# Reshaping a minibinder against a HEPN domain protein

The binder covers a patch of helix and loop on a HEPN domain-containing protein from Betaproteobacteria. A helix near the target's N-terminus presents valine, methionine and leucine side chains beside several acidic residues. Another helix adds lysines and a glutamate, and the loop that follows it carries a phenylalanine and neighbouring arginines.

Target sequence: MADPADQSDVARMLLHAAEQDMAACDALSQAPGIGDAMVGIHAQQCVEKALKAVLSRHSVEFRRTHDLALLLDLLHDHGLPPPPGADWLDELNPYAVDARYGLPGIQGLDRPRVLQALAALLLWAHAQLAHTP

Starting minibinder, 85 residues: MTNKEIAKKLREHFEELAKEIKKELGDDYDPEEELEGIDNHIEQVINMDSKKDFIFDLVAYMATNFELTPKHRESTAKLGLELAK

Here is the predicted structure of the unmutated complex.
């Protein structure tokens, strides 16, 4: 058998890290004076890590990227079920870490909508990681 | 182990992987740039209270932000699990 890439440990670690970003996003969203850029950073990272966790669990290779649309396309192209929010989560792309140096985050982040979406996404990701290969 | 000691071992592991990737990609790969990214991330998270949370965050960062093969990503995760014991 060809040396298959078993990324189950990576997937679990990615999802665990995504949960930490969700917790940070939730705490920051409630703090007075915290701007949308800080909240959006953690929201984007949560989505990125959750999508990469599921891709890893199903042995789908992905490139170095922060582009959520590309990751969503990979799920689709490999026949994996779309996550909740598949039609809009890539709107978080402007908050990607690389975009931060001198470009403030976009105004008008809908924090309650984002937090609800992250919670649903993490439940979906946990279900995907629980499937026996 | 302290977070600093853990970071050193994971960074050394990545450094060896970077040498392998450089051999394959040649001039298309800059290992010094990759290591700078890791060092900056370690600095951001070095004071996390939980060693497990620190290790998982750093492994996730290494696995997703660089041109690692799936085999490299899993070897990094296995080292992280060993360090978490």
């Amino acid at each position: 058998m060809a040396d298959p890439a078993d990324q189950s440990d990576v997937a679990r670690m990615l999802l665990h890290a995504a949960e930490q970003d969700m917790a940070a996003c939730d705490a920051l969203s409630q703090a007075p004076g915290i701007g949308d850029a800080m909240v959006g950073i953690h929201a984007q990272q949560c989505v990125e890590k959750a999508l990469k966790a599921v891709l890893s669990r199903h042995s789908v290779e992905f490139r170095r990227t922060h582009d959520l649309a590309l990751l969503l396309d990979l799920l689709h192209d490999h026949g994996l079920p779309p996550p909740p929010g598949a039609d809009w989560l890539d709107e978080l792309n402007p908050y990607a870490v690389d975009a931060r140096y001198g470009l403030p985050g976009i105004q008008g982040l809908d924090r309650p909508r984002v937090l609800q979406a992250l919670a649903a996404l993490l439940l979906w990701a946990h279900a995907q990681l629980a499937h026996t290969p | 182990m302290t977070n600093k000691e853990i970071a050193k071992k994971l960074r050394e592991h990545f450094e060896e992987l970077a040498k392998e990737i450089k051999k394959e990609l040649g001039d298309d790969y800059d290992p010094e740039e990759e290591l700078e990214g890791i060092d900056n991330h370690i600095e951001q998270v070095i004071n996390m209270d939980s060693k497990k949370d620190f290790i998982f965050d750093l492994v996730a960062y290494m696995a997703t932000n660089f041109e690692l093969t799936p085999k490299h990503r899993e070897s990094t995760a296995k080292l992280g699990l060993e360090l978490a014991k």

All structures and outcomes here are computed, with predicted complexes scored at the interface and nothing measured. Each candidate makes one or more replacements in the template, meaning the best design so far. Residues belong to the binder unless identified as the target's.

## 1. E67M

E67 sits in the loop between binder helices 3 and 4 and only grazes target R64. With methionine there, the candidate is inferior by the score, and the template stands. M67 is just as marginal against that arginine, so the contacts do not explain the drop, though losing a negative charge near it may matter.

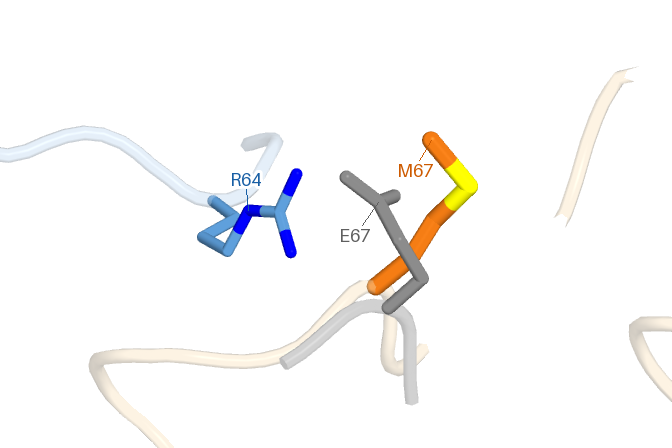
E67M beside target R64, with the old side chain gray, the new one orange and the target residue blue. The close-ups each come from a single predicted structure, whose polar contacts are dashed; only those that persist from model to model count as bonds in the text.

## 2. A60M and L81F

A60 in helix 3 rests on target L14, while L81 in helix 4 lies against target D9 and M13. This candidate is predicted to bind far worse and is set aside. It has no reliable placement on the target. Either larger side chain could crowd the interface, but their effects cannot be separated.

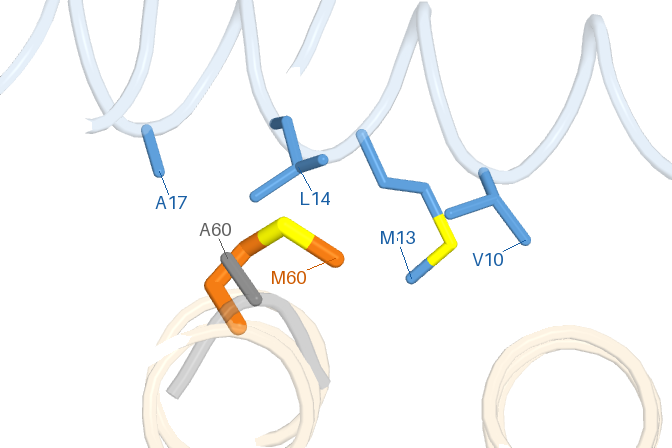
A60M with target V10, M13, L14 and A17.

## 3. E74S and A77Q

In helix 4, E74 touches target D6, and A77 nestles among target D9, V10 and M13. Replacing both gives a far inferior score, so the template is unchanged. The modelled complex is too uncertain to reveal new contacts. Glutamine may be too long for the space alanine occupies, although the serine could contribute.

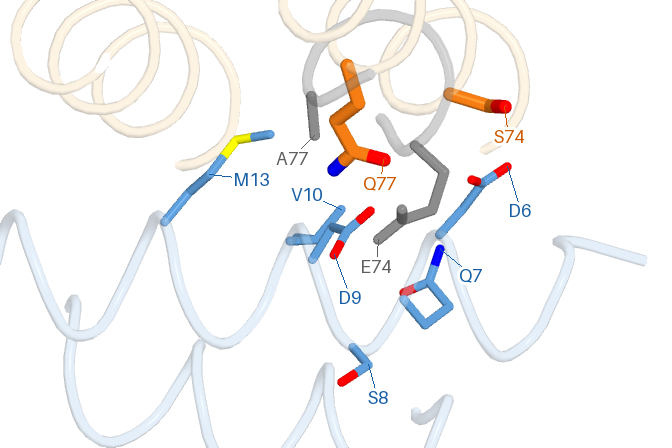
A77Q and E74S with target D6, Q7, S8, D9, V10 and M13.

## 4. V59P

V59 lies within helix 3, against target M13. Proline here is predicted to bind far worse, and valine stays. No dependable binding arrangement emerges. Proline lacks the backbone NH needed for helical hydrogen bonding, so it probably distorts a helix that faces the target.

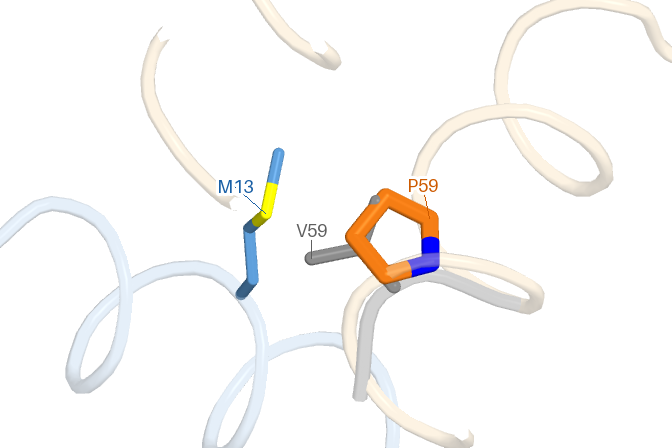
V59P beside target M13.

## 5. A77Y and L81Q

A77 and L81 sit a helical turn apart and share target D9 and M13, with A77 also reaching target V10. The candidate is far inferior by the score and is dropped. Its position on the target is unresolved. Tyrosine's bulk or glutamine's polarity could each disturb the fit around the target's methionine.

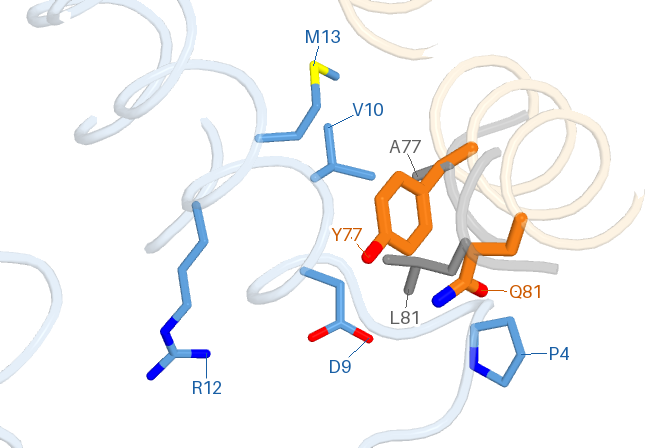
A77Y and L81Q with target P4, D9, V10, R12 and M13.

## 6. F66Y and A77G

Loop residue F66 brushes target R64, and the methyl group of A77 meets target D9, V10 and M13. Predicted binding is far worse, and neither replacement is kept. There is no trustworthy complex to inspect. Glycine removes the methyl group and tends to loosen helices, a plausible cause, though the tyrosine cannot be excluded.

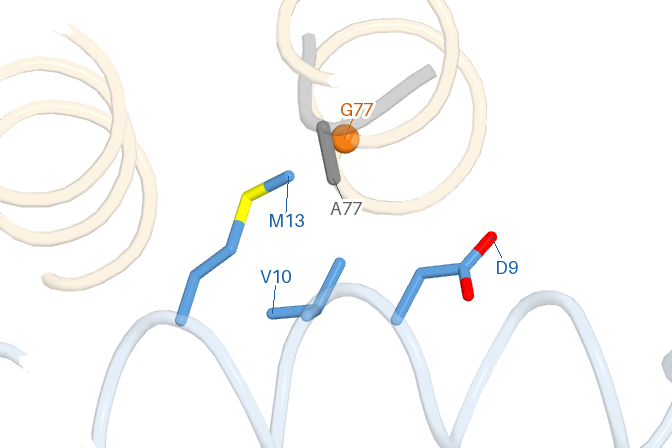
A77G with target D9, V10 and M13.

## 7. N65D and P70A

N65 in the loop makes a backbone hydrogen bond to target R64. P70, early in helix 4, leans on target Q7 and E61. This candidate is superior by the score and becomes the template.

D65 keeps the backbone bond, although its charge lies close to target E48, and the A70 backbone bonds to target E61. Salt bridges also appear from E67 to target R63 and from R73 to target E61. The pair may let this region settle into better charge pairing, but neither replacement can be credited alone.

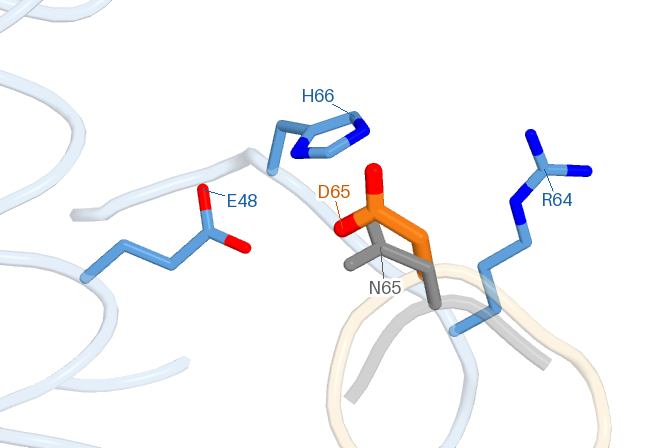
N65D with target E48, R64 and H66.

## 8. A63L and T69N

A63 in helix 3 scarcely reaches target L14 and F62, and loop residue T69 skims target E61. The candidate is predicted to bind better, so both replacements carry forward.

L63 now presses against target V10 and L14, while N69 remains peripheral. D65 gains a hydrogen bond to target H66 and is no longer close to target E48. Meanwhile, D53 loses its hydrogen bond to target H16, and A60 its packing against target L14. Leucine filling hydrophobic space is the likeliest explanation, though it is not tested alone.

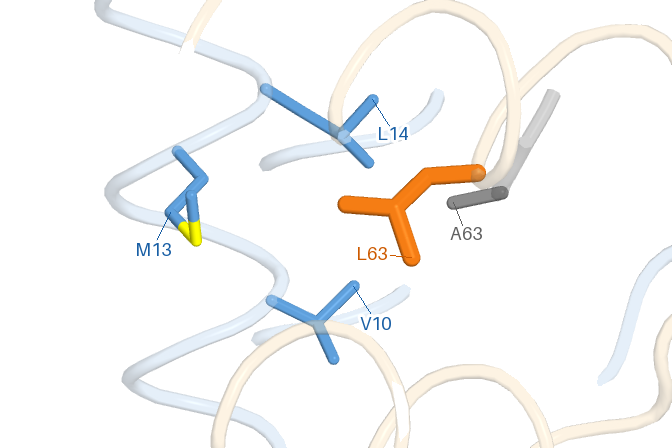
A63L with target V10, M13 and L14.

## 9. E67W, K78N and L81E

In this template, E67 lies along target R64, K78 in helix 4 has no consistent partner, and L81 covers target D9 and M13. By the score the result is far inferior, and it is discarded.

W67 hardly meets target R64, and N78 still lacks a partner. E81 forms a salt bridge with target R12 but sits near the like charge of target D9. Repulsion and lost packing may together outweigh the new bridge.

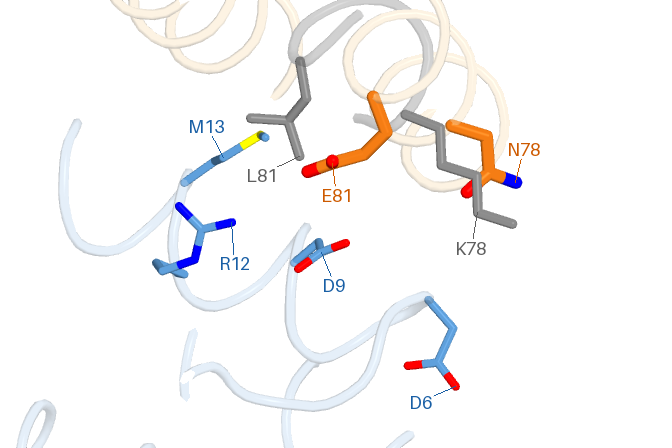
L81E and K78N with target D6, D9, R12 and M13.

## 10. A77L

A77 now sits against target D9 and V10. Leucine, the only replacement here, is predicted to bind far worse, so alanine remains. The binder cannot be placed with confidence. Since leucine is hydrophobic and suits helices, size is the likely problem: helix 4 seems to approach the target too closely to accommodate it.

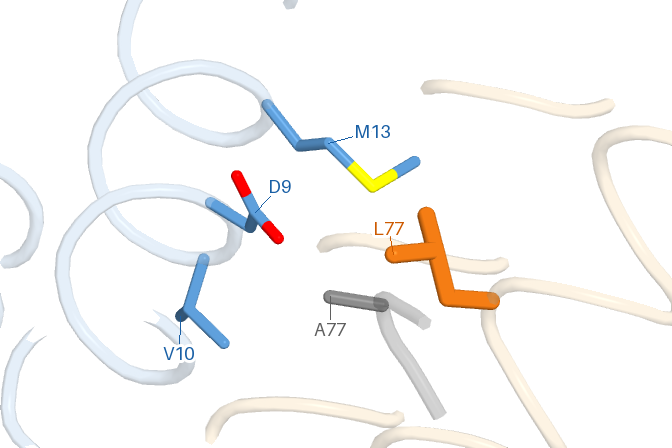
A77L with target D9, V10 and M13.

## 11. A60I

A60 makes only glancing contact with target M13, L14 and A17. Isoleucine is superior by the score and joins the template.

I60 fits snugly against those same residues, and F56 gains contact with target A17. Fuller hydrophobic packing apparently outweighs L81 losing target M13, D65 nearing target E48 and E74 nearing target D9. Position 60 can therefore take a larger residue, which suggests that candidate 2 suffers from methionine's particular shape, from L81F or from its earlier template.

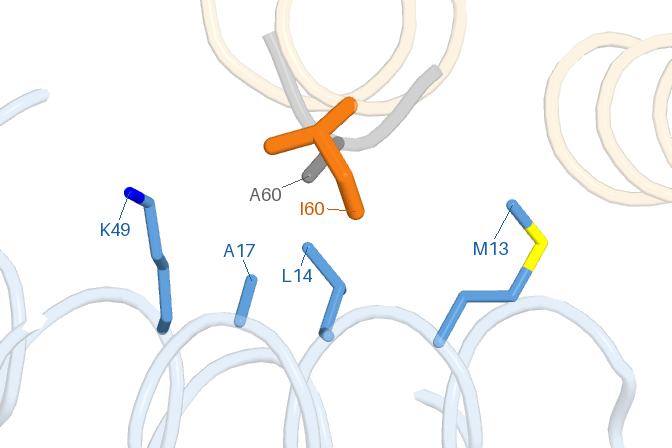
A60I with target M13, L14, A17 and K49.

## 12. A70D and A77H

A70 bonds through its backbone to target E61, and A77 abuts target D9 and V10. This pair scores as far inferior and is not adopted. The predicted arrangement is unreliable. Histidine probably overfills the space at position 77, as leucine appears to, while aspartate might also be repelled by target E61.

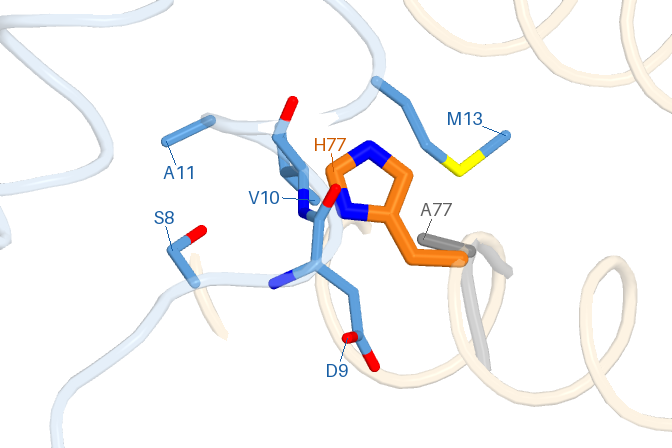
A77H, laid onto the template's pose, with target S8, D9, V10, A11 and M13.

## 13. T64Y and R73F

T64, at the end of helix 3, makes a backbone hydrogen bond to target K52. R73 in helix 4 lies against target V10 and F62, bonds to the latter's backbone and forms a salt bridge with target E61. The candidate is predicted to bind far worse, leaving the template as it is.

No convincing complex results. Phenylalanine cannot reproduce arginine's polar interactions, and tyrosine may crowd its site, so either could be responsible.

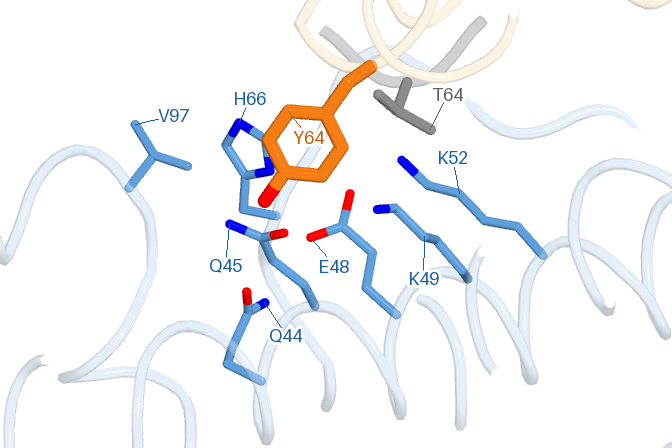
T64Y with target Q44, Q45, E48, K49, K52, H66 and V97.

## 14. E74P and L81A

E74 touches target S8 and V10 and hydrogen bonds to that serine and to the backbone of target D9, whose like charge is nearby. L81 rests on the same aspartate. The candidate is far inferior by the score and goes no further.

P74 contacts target D6 and V10, while A81 has no lasting contact. E67 and A70 gain interactions, but D65 loses its backbone bond to target R64, R73 its salt bridge, and A77 its packing on target V10. Proline may distort helix 4, and shortening L81 may remove useful support.

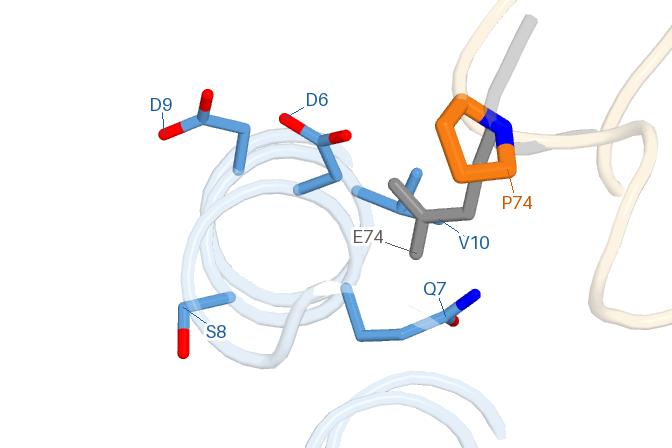
E74P with target D6, Q7, S8, D9 and V10.

## 15. F66S, E67Q and E74G

F66 lightly touches target R64, E67 lies more firmly against it, and E74 engages target S8, D9 and V10. With all three replaced, the candidate is predicted to bind better and takes over as the template.

S66 makes a backbone-to-backbone hydrogen bond with target R64. Q67 lies against that arginine, bonds to its backbone, and uses its own backbone to bond to target R63. G74 has little contact. D65 trades its backbone bond to target R64 for a salt bridge and is clear of target E48. The A70 backbone bonds to target Q7, while R73 loses its salt bridge. Closer loop pairing and less acidic repulsion plausibly explain the gain, which belongs to the set as a whole.

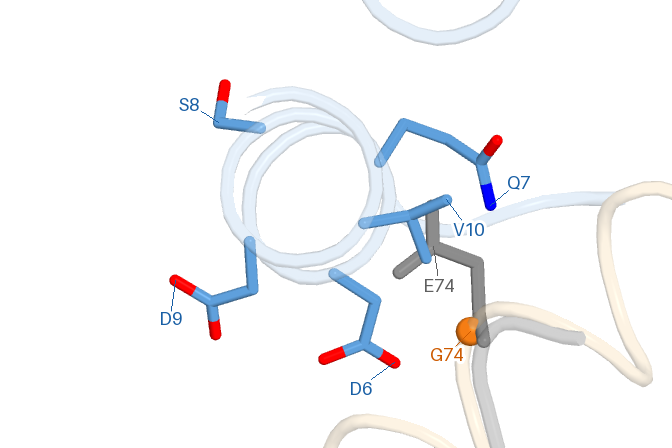
E74G with target D6, Q7, S8, D9 and V10.

## 16. T64E

T64 sits against target K49 and keeps its backbone bond to target K52. Glutamate is far inferior by the score, so threonine is retained.

E64 forms a salt bridge with target K49 but lies near acidic target E48. Helix 4 gains some packing, yet L25 loses target R63, F56 loses target A17 and L63 loses target L14. The long, charged side chain may shift the binder away from its hydrophobic contacts.

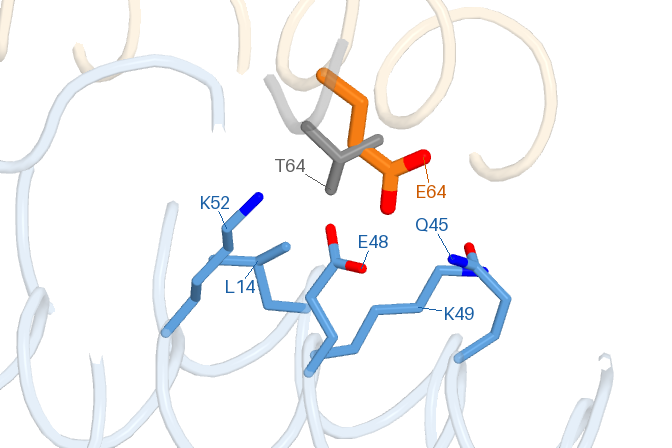
T64E with target L14, Q45, E48, K49 and K52.

## What this target wants from a binder

The best design is candidate 15, which is predicted to bind far better than the start. It carries A60I, A63L, N65D, F66S, E67Q, T69N, P70A and E74G.

Final sequence: MTNKEIAKKLREHFEELAKEIKKELGDDYDPEEELEGIDNHIEQVINMDSKKDFIFDLVIYMLTDSQLNAKHRGSTAKLGLELAK

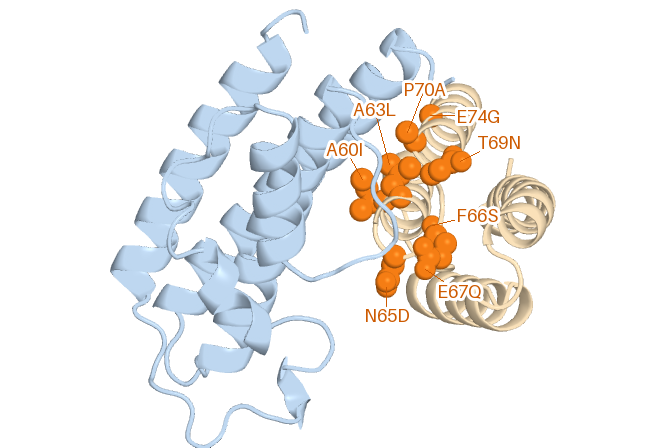
The whole final complex, with the target pale blue, the binder pale orange and side chains that differ from the start as orange spheres.

The predictions favor a hydrophobic face on helix 3, where F56, V59, I60 and L63 cover target M13, L14 and A17. Isoleucine at position 60 is the only gain isolated to one replacement.

In the loop they favor polar residues, with D65, S66 and Q67 engaging target R63, R64 and H66 through side chains and backbone. From helix 1, E24 adds a salt bridge to target R63, and L25 lies against it. Along helix 4, the favored design has A70 bonding through its backbone to target Q7 and E61, the long R73 reaching target V10 and F62, a small A77 against target V10, and L81 against target D9.

The predictions argue against bulk at position 77, proline at 59 and glutamate in place of the compact, neutral T64. Every candidate that replaces A77 or L81 is far inferior by the score, although L81 is never changed alone. New salt bridges are also no guarantee: the candidates with glutamate at 64 or 81 each gain one, but bring like charges together, lose packing and are predicted to bind far worse.